# Nanobody variants against Putative ACR protein

A glutamate on a helix of the target, Putative ACR protein, has mixed company: the starting nanobody brings both an arginine and another glutamate up against it. The rest of the site includes neighbouring helix residues, strands and loops.

Target sequence: MKETIIEIADKKYKVLVAETEEEKTQGLSNVESMEDSEGMLFNYSSNPQGSLVFNTKDMDFPIDIIFINDDDEVVAVEYGEPKSDEVIECIADPDEKLVYVLEVNANSGIQIGDELDFEDDDISDEEVEKMYILGSDGKPQMDLVGGERIISIKETKSLISKAKRANKSKKNSDYKKLGKYIFKILKKQDERKPEYVLGPNKKGE

Starting nanobody: QLQLVESGGGLVQAGGSMRLSCAASRNIDDYAVGWHRQAPGKQRELVAKIIGSKTTHADSVKGRFTISRDNTKNTVYLQMNSLKVEDTAVYYCAAVPFNRSEPYWGQGTQVTVSS

Co-folded model of the target and the binder:
């Protein structure tokens, strides 16, 4: 299974991604325990589902089972008791589909309405560091003018990832996620103080 | 591979009863099993499903149809009572393993309700 990093409820998780039917059947059944920052993500996004059925019969520890719709929003959070014969079914609302299920340690604090975000590492820290804010003369500049903002390397990677996804999919939901993220960056920037004296960046000269 | 074989279909008078059987090639305890039907020119629709001991029936068949299972025979049944002409369709058995999304389908069995 591939590993990826996701963010949900302001916490990052390193998750194993179950893509194939065999991987989904195995799930976490061979795992005796995991760290609170670990989990498994079941991916149905290639064939979104009106309902999904899970159980915890083969589990060794308690989990939260988190159902996520095609807007990457949590629609249900269920407690999974280990070694239980109880069946957990989530049925999407008629105008929604389920695209992910996230399994993490129980009592995660994840709630209905929380949004799932994927970390994108298609662009390196070094590539982002070579990008400069240019003045009207085409020279690198770090000075801020009214309305200008500084975007961190991490924020830049996430912005580029969300923009690429929206351009590829053309889906309104992906444009909405991009817009929400842009607003989040702008709000966070208003609360931030610069760590250094603003001036021309010597690297680009 | 799971194989599903439906049986028990045929011609029946309106108001009559019929039982459909879905025989599975292996144990299906950890499968969500359902009966679907497709009338000519219509989309396939869920009629009833059984997941563990929990049963669910479509509103159009509640009180008339009952899904059940016999795990010793790896068989799921659809008991159909008070049949109506609009129940005429090909009936399909479908089974989805837990955690998975892709169903196994049977070949279907024709049910024809005459007035």
């Amino acid at each position: 299974m591939k590993e990826t990093i996701i963010e949900i409820a302001d916490k990052k998780y390193k998750v194993l991604v179950a893509e194939t039917e065999e991987e989904k059947t195995q799930g976490l059944s061979n795992v005796e325990s995991m760290e609170d920052s670990e989990g498994m993500l079941f991916n149905y996004s290639s064939n979104p589902q009106g309902s999904l059925v899970f159980n915890t019969k083969d589990m060794d520890f308690p989990i939260d089972i988190i159902f996520i719709n095609d807007d990457d929003e949590v629609v249900a959070v269920e407690y999974g008791e280990p070694k239980s014969d109880e069946v957990i079914e989530c049925i999407a609302d008629p105008d929604e589909k389920l695209v992910y299920v996230l399994e993490v340690n129980a009592n995660s604090g994840i709630q209905i309405g929380d949004e799932l975000d994927f970390e994108d590492d298609d662009i390196s820290d070094e590539e982002v560091e070579k990008m400069y804010i240019l003045g009207s003369d085409g020279k690198p500049q770090m000075d801020l003018v009214g309305g200008e903002r500084i975007i961190s390397i991490k924020e830049t990677k996430s912005l580029i990832s969300k923009a690429k996804r929206a351009n590829k999919s053309k889906k309104n939901s992906d444009y909405k996620k991009l817009g929400k993220y842009i607003f989040k960056i702008l709000k966070k920037q208003d609360e931030r103080k610069p760590e250094y004296v603003l001036g021309p960046n010597k690297k680009g000269e | 591979q799971l194989q599903l074989v439906e049986s028990g279909g045929g011609l029946v008078q309106a108001g009559g009863s019929m039982r459909l059987s879905c025989a599975a090639s292996r144990n299906i305890d950890d499968y969500a099993v359902g009966w679907h039907r497709q009338a000519p020119g219509k989309q396939r629709e869920l009629v009833a499903k059984i997941i563990g001991s929990k049963t669910t029936h479509a509103d159009s068949v509640k009180g008339r149809f009952t899904i059940s299972r016999d795990n010793t025979k790896n068989t799921v049944y659809l008991q159909m009572n008070s049949l109506k002409v609009e129940d005429t369709a090909v009936y399909y058995c479908a089974a989805v393993p837990f955690n998975r999304s892709e169903p196994y389908w049977g070949q279907g069995t024709q049910v024809t309700v005459s007035s």

Every structure and every verdict on binding here is computed rather than measured. Numbering is sequential along each chain and follows no antibody scheme. Target residues are labelled as such, and all others belong to the nanobody. Each variant is made from, and compared with, the best design so far, called the incumbent.

## K49E/E102A

K49 in CDR2 forms a salt bridge with target E89, and E102 in CDR3 rests against target E21. What follows from reversing the first charge and removing the second?

Prediction: Binding is predicted to weaken greatly, and no reliable pose emerges. Repulsion between E49 and target E89 is a plausible cause, though E102A may contribute. The start remains the incumbent.

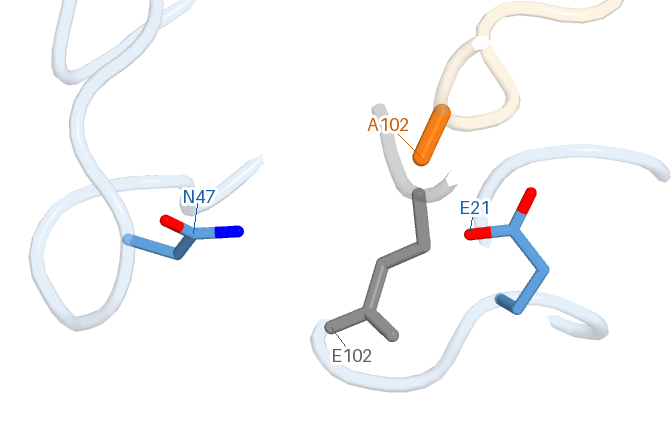
E102A is shown with target E21 and N47, the old side chain in gray, the new one in orange and target residues in blue. Only one of the repeated predictions is pictured each time, with dashes for its possible hydrogen bonds; only those that persist from model to model count as bonds in the text.

## R100L/S101R

In CDR3, R100 forms a salt bridge with target E21 and a hydrogen bond with target T25, while S101 lies against target Y44 and Q49. How do leucine and arginine fare in their places?

Prediction: This is a large predicted loss, with no dependable complex to inspect. Leucine cannot supply polar side-chain contacts, and arginine may be too bulky for the serine's space.

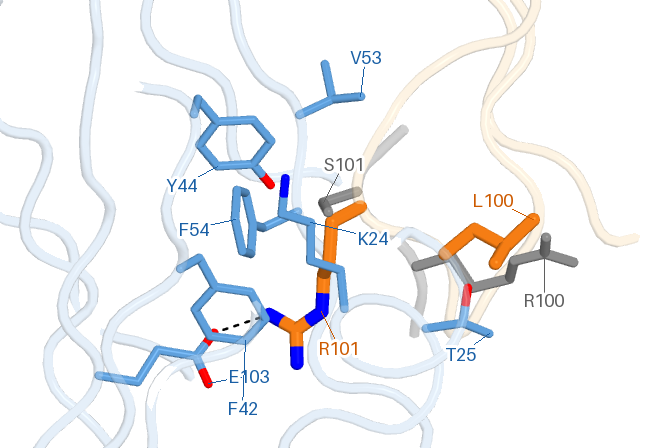
S101R and R100L appear with target K24, T25, F42, Y44, V53, F54 and E103, the old binder laid onto the new pose.

## V96K/E102D

V96 in CDR3 has no lasting contact with the target, and E102 touches target E21. What happens with a lysine at 96 and a shorter acid at 102?

Prediction: The variant is predicted to bind better and becomes the incumbent. K96 hydrogen-bonds to target Q49 and the backbone of target S51. D102 bonds to target N47, although it sits near the like charge of target E21, and S101 gains hydrogen bonds to target E21 and Q49. Lysine probably reaches partners that valine cannot, but neither mutation is tested alone.

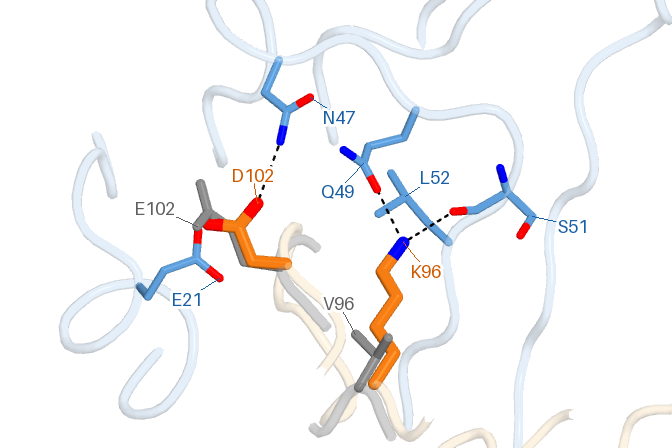
E102D and V96K are shown with target E21, N47, Q49, S51 and L52.

## K96N/N99D

K96 bonds to target Q49 and S51. N99 in CDR3 touches target F54, bonds to the backbone of target K24, and uses its own backbone to hold target Y44 and V53. What if 96 becomes asparagine and 99 aspartate?

Prediction: The pair is predicted to weaken binding sharply, leaving the pose uncertain. Asparagine may be too short at 96, and a negative charge at 99 probably sits poorly beside an aromatic ring and backbone carbonyls.

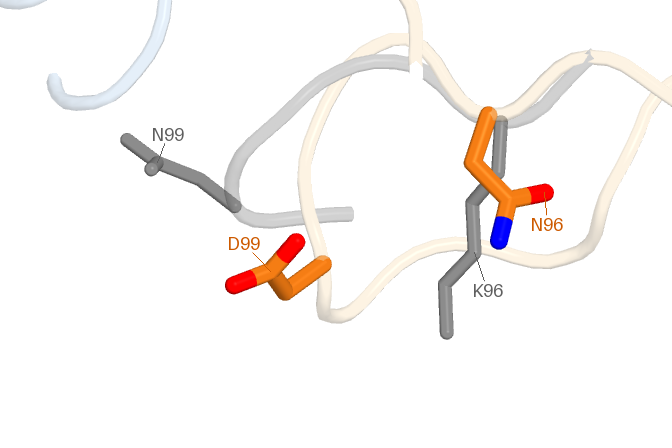
N99D and K96N are shown with the old binder laid onto the new pose and no target residue close enough to draw.

## R100N/S101T

R100 touches target E21 and bonds to target T25. S101 bonds to target E21 and Q49 and rests on target Y44. How do asparagine and threonine compare?

Prediction: The variant is predicted to bind worse. N100 still touches target E21 but loses target T25. T101 lies against target Y44 and Q49 without serine's hydrogen bonds, and D102 lets go of target N47. Threonine's extra methyl group may shift the loop, though the shorter residue at 100 could share the blame.

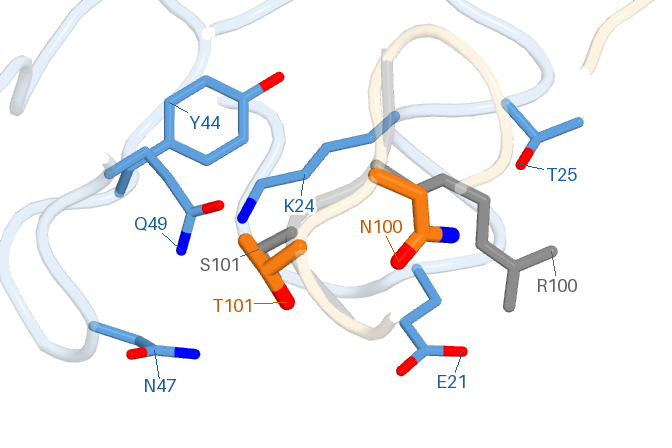
R100N and S101T appear with target E21, K24, T25, Y44, N47 and Q49.

## I51L/F98V

I51 in CDR2 and F98 in CDR3 both cover target V53 and V87, and F98 also meets target N55. What is the effect of leucine at 51 and valine at 98?

Prediction: A large predicted loss follows, and the nanobody cannot be placed with confidence. Valine probably covers too little of this hydrophobic patch, and leucine's different branching may also fit less well.

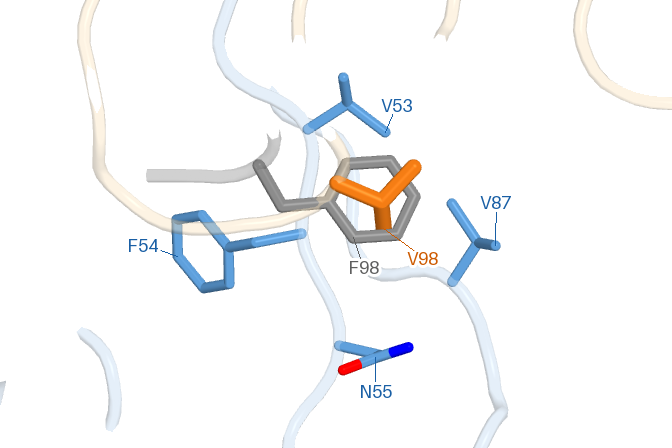
F98V is shown with target V53, F54, N55 and V87.

## N99K/D102K

N99 contacts target K24, Y44, V53 and F54, while D102 bonds to target N47 close to target E21. What does lysine do at both positions?

Prediction: It is a predicted gain, and both mutations carry forward. K99 keeps the backbone bonds to target Y44 and V53 and lies against target K24 and F54, giving up the bond to the backbone of target K24. K102 only grazes target E21 and N47. Lysine's long hydrocarbon stem may suit 99, and relief of repulsion from target E21 may help.

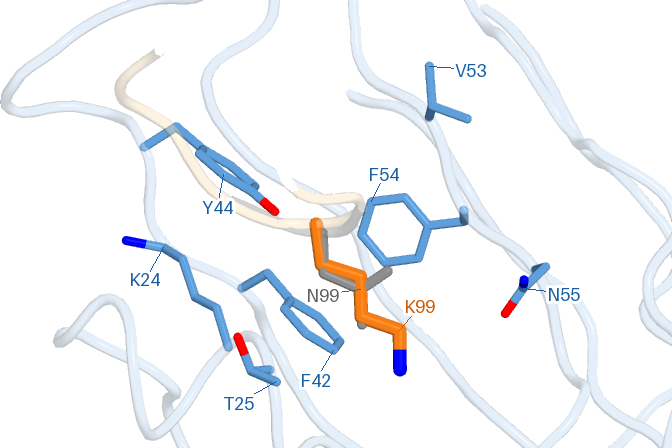
N99K appears with target K24, T25, F42, Y44, V53, F54 and N55.

## R100H/K102E

R100 leans on target E21 and bonds to its backbone and to target T25, whereas K102 hardly engages the target. How does histidine at 100 fare with glutamate restored at 102?

Prediction: The pair is predicted to strengthen binding, giving a new incumbent. H100 keeps arginine's contacts and E102 bonds to target N47, while S101 loses a hydrogen bond to target E21 and its contact with target Y44. A more compact residue may fit the helix better, but the contacts do not clearly explain the gain.

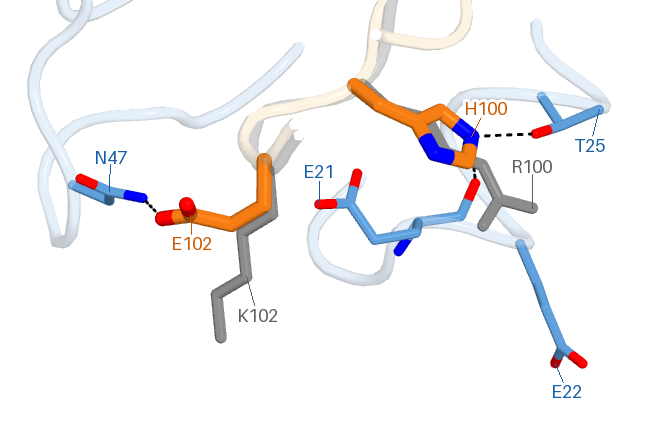
R100H and K102E are shown with target E21, E22, T25 and N47.

## D30K/S101Y

D30 in CDR1 forms a salt bridge with target K57, and the backbone of S101 bonds to target E21 and Q49. What comes of lysine at 30 and tyrosine at 101?

Prediction: The variant is predicted to bind far worse, with no trustworthy pose. K30 would face a like charge, and the tyrosine ring may crowd the loop away from the target.

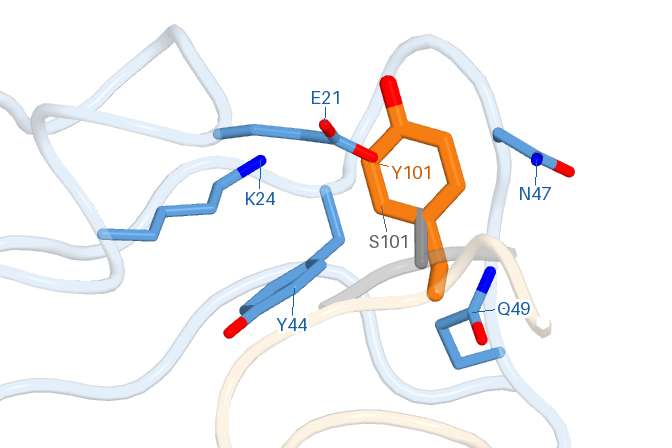
S101Y appears with target E21, K24, Y44, N47 and Q49.

## D30G/S101N

With D30 again paired with target K57, and S101 with target E21 and Q49, what do glycine and asparagine do?

Prediction: They bring a predicted loss. G30 makes no lasting contact. N101 bonds to target K24, touches target Y44 and keeps the backbone bond to target Q49, but not the one to target E21. The new contacts apparently fail to repay those given up.

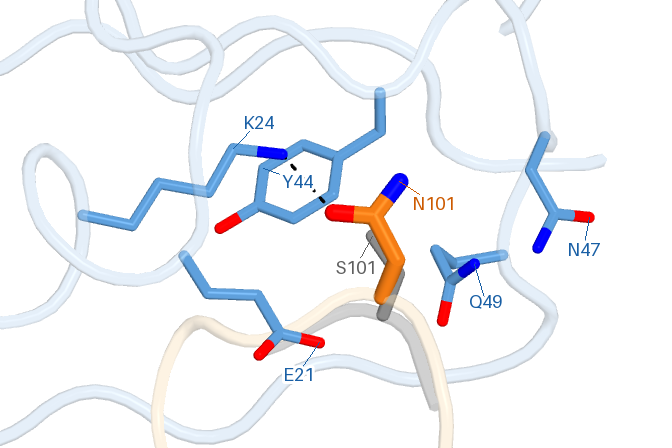
S101N is shown with target E21, K24, Y44, N47 and Q49.

## K96H/H100N

K96 bonds to target Q49 and S51, and H100 to target E21 and T25. What happens with histidine at 96 and asparagine at 100?

Prediction: Predicted binding falls steeply. H96 has no stable partner. N100 still touches target E21 and bonds to target T25, but loses the bond to the backbone of target E21. D30 gains a bond to target N55. The loss of lysine's reach is a likely factor, though it cannot be separated from H100N.

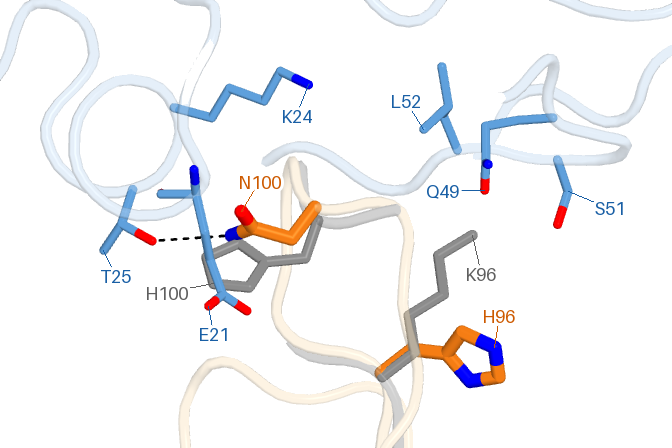
H100N and K96H appear with target E21, K24, T25, Q49, S51 and L52.

## I51L/S101R

I51 sits on target V53 and V87, and S101 holds target E21 and Q49 through its backbone. How do leucine and arginine behave together?

Prediction: The result is a large predicted loss and an unresolved pose. Bulk at 101 is again a suspect, but both mutations have appeared in other poor pairs, so either could be responsible.

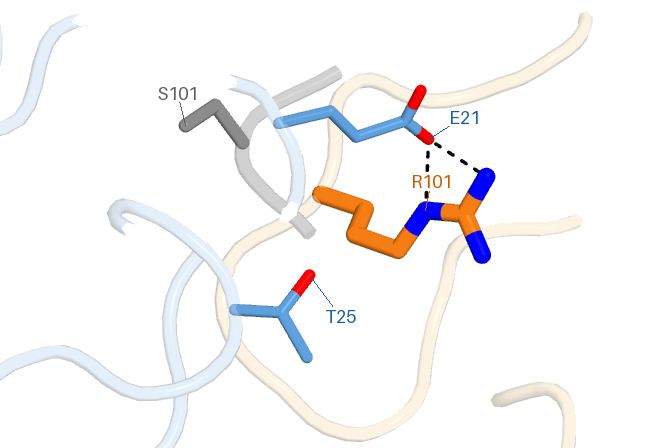
S101R is shown with target E21 and T25, the old binder laid onto the new pose.

## D30W/E102T

D30 pairs with target K57, and E102 bonds to target N47. What if these acids give way to tryptophan and threonine?

Prediction: The mutations are predicted to weaken binding. W30 rests against target K57 without a salt bridge, T102 trades target N47 for a backbone bond to target E21, and K99 loses a contact with target F42. Lost charge pairing and a small shift of CDR3 may both contribute.

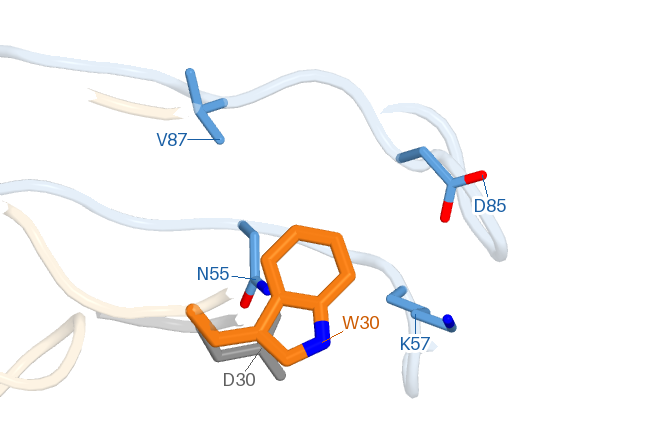
D30W appears with target N55, K57, D85 and V87.

## A32F/F98R

A32 in CDR1 just brushes target V53, while F98 covers target V53, N55 and V87. What follows from a ring at 32 and an arginine at 98?

Prediction: Much weaker binding is predicted, and no convincing complex forms. Arginine would put a charge on the target's valines, and phenylalanine may not fit where alanine sits.

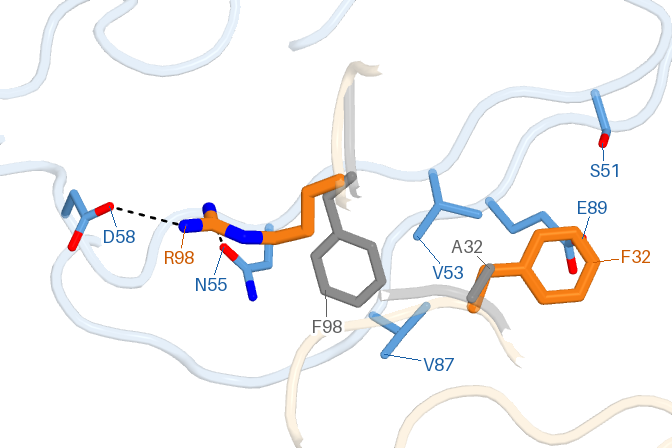
F98R and A32F are shown with target S51, V53, N55, D58, V87 and E89.

## K99R/H100G

K99 lies against target K24, F42 and F54, with backbone bonds to target Y44 and V53. H100 bonds to target E21 and T25. How does arginine followed by glycine compare?

Prediction: Predicted binding is about level, so the incumbent stays. R99 keeps lysine's contacts and adds hydrogen bonds to target N55 and the backbone of target K24 and T25. G100 only skims the surface, while S101 gains a bond to target E21. The added bonds may offset the missing histidine.

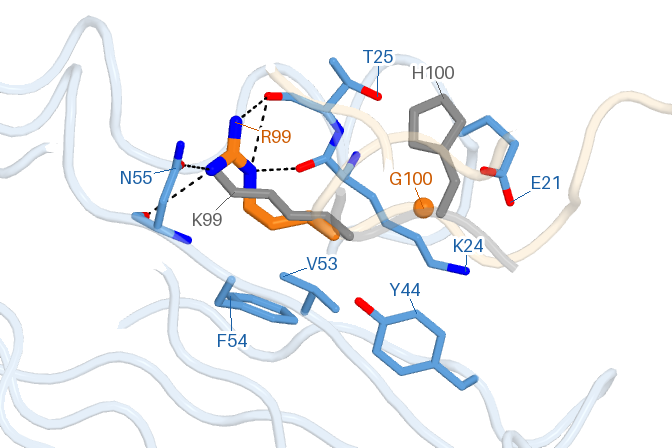
K99R and H100G appear with target E21, K24, T25, Y44, V53, F54 and N55.

## D30E/F98Y

D30 pairs with target K57, and F98 covers target V53, N55 and V87. What do a longer acid and a ring hydroxyl change?

Prediction: Binding is predicted to stay much the same, and neither mutation is kept. Y98 covers the same residues, which suggests that the ring is what counts. E30 loses the salt bridge and approaches the like charge of target D58, so that bridge may be dispensable, unless tyrosine compensates.

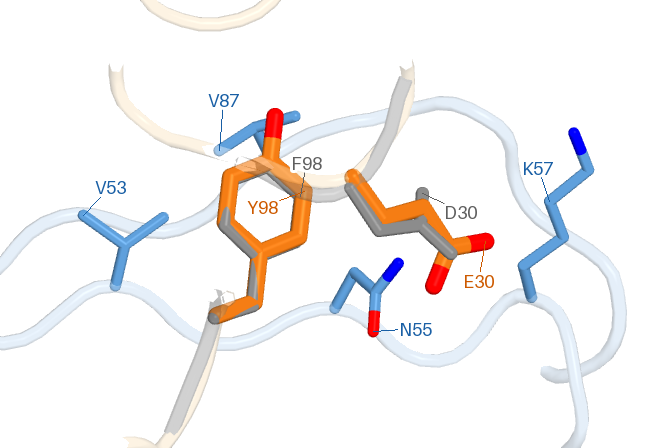
F98Y and D30E are shown with target V53, N55, K57 and V87.

## K49H/S101Y

K49 forms a salt bridge with target E89, and the backbone of S101 bonds to target E21 and Q49. What is the effect of histidine at 49 and tyrosine at 101?

Prediction: The predicted loss is large, with no reliable pose to explain it. Histidine, shorter and mostly neutral, probably cannot keep the salt bridge, and tyrosine may again be too big.

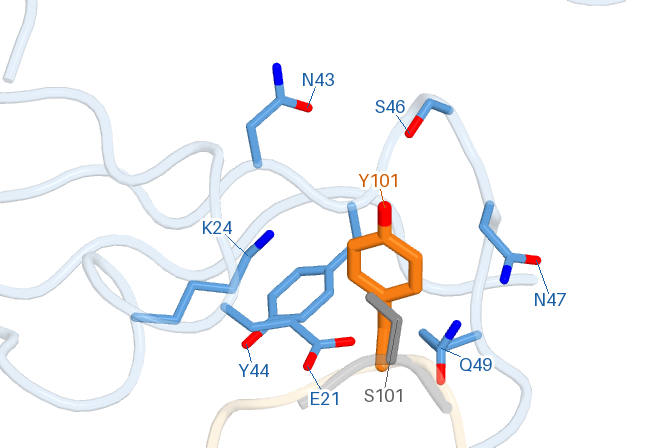
S101Y appears with target E21, K24, N43, Y44, S46, N47 and Q49.

## The design with V96K/N99K/R100H

The best design overall is the incumbent reached with R100H/K102E, and it is predicted to bind far better than the start. Because 102 has returned to glutamate, its net mutations are V96K/N99K/R100H.

Final nanobody: QLQLVESGGGLVQAGGSMRLSCAASRNIDDYAVGWHRQAPGKQRELVAKIIGSKTTHADSVKGRFTISRDNTKNTVYLQMNSLKVEDTAVYYCAAKPFKHSEPYWGQGTQVTVSS

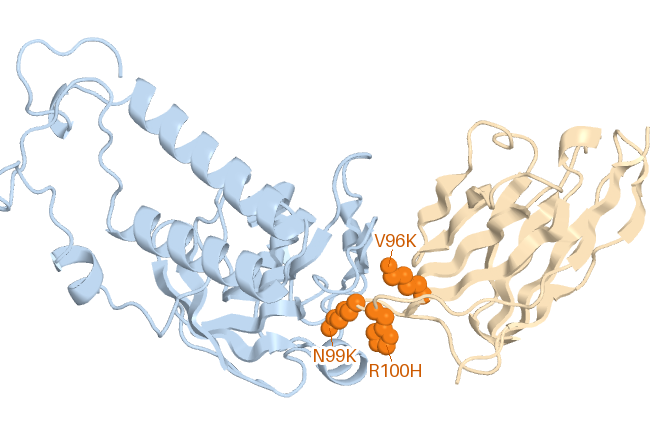
The whole final complex is shown with the target in pale blue, the binder in pale orange and the side chains that differ from the start as orange spheres.

## What this target wants

The predictions favor an interface carried mainly by CDR3, although the paired mutations make each single preference an inference. Lysine at 96 reaches target Q49 and S51, and phenylalanine or tyrosine at 98 joins I51 over target V53 and V87. Lysine or arginine at 99 lies against target K24, F42 and F54 while its backbone pairs with target V53. Histidine at 100 suits target E21 and T25, though glycine is tolerated alongside R99. Serine is favored at 101, and glutamate at 102 can bond to target N47.

Outside CDR3, the predictions favor lysine at 49 opposite target E89 and, less strictly, an acid at 30 near target K57. They argue against reversing those charges, shortening 96, removing the ring at 98, placing an acid at 99, or putting anything larger than serine at 101.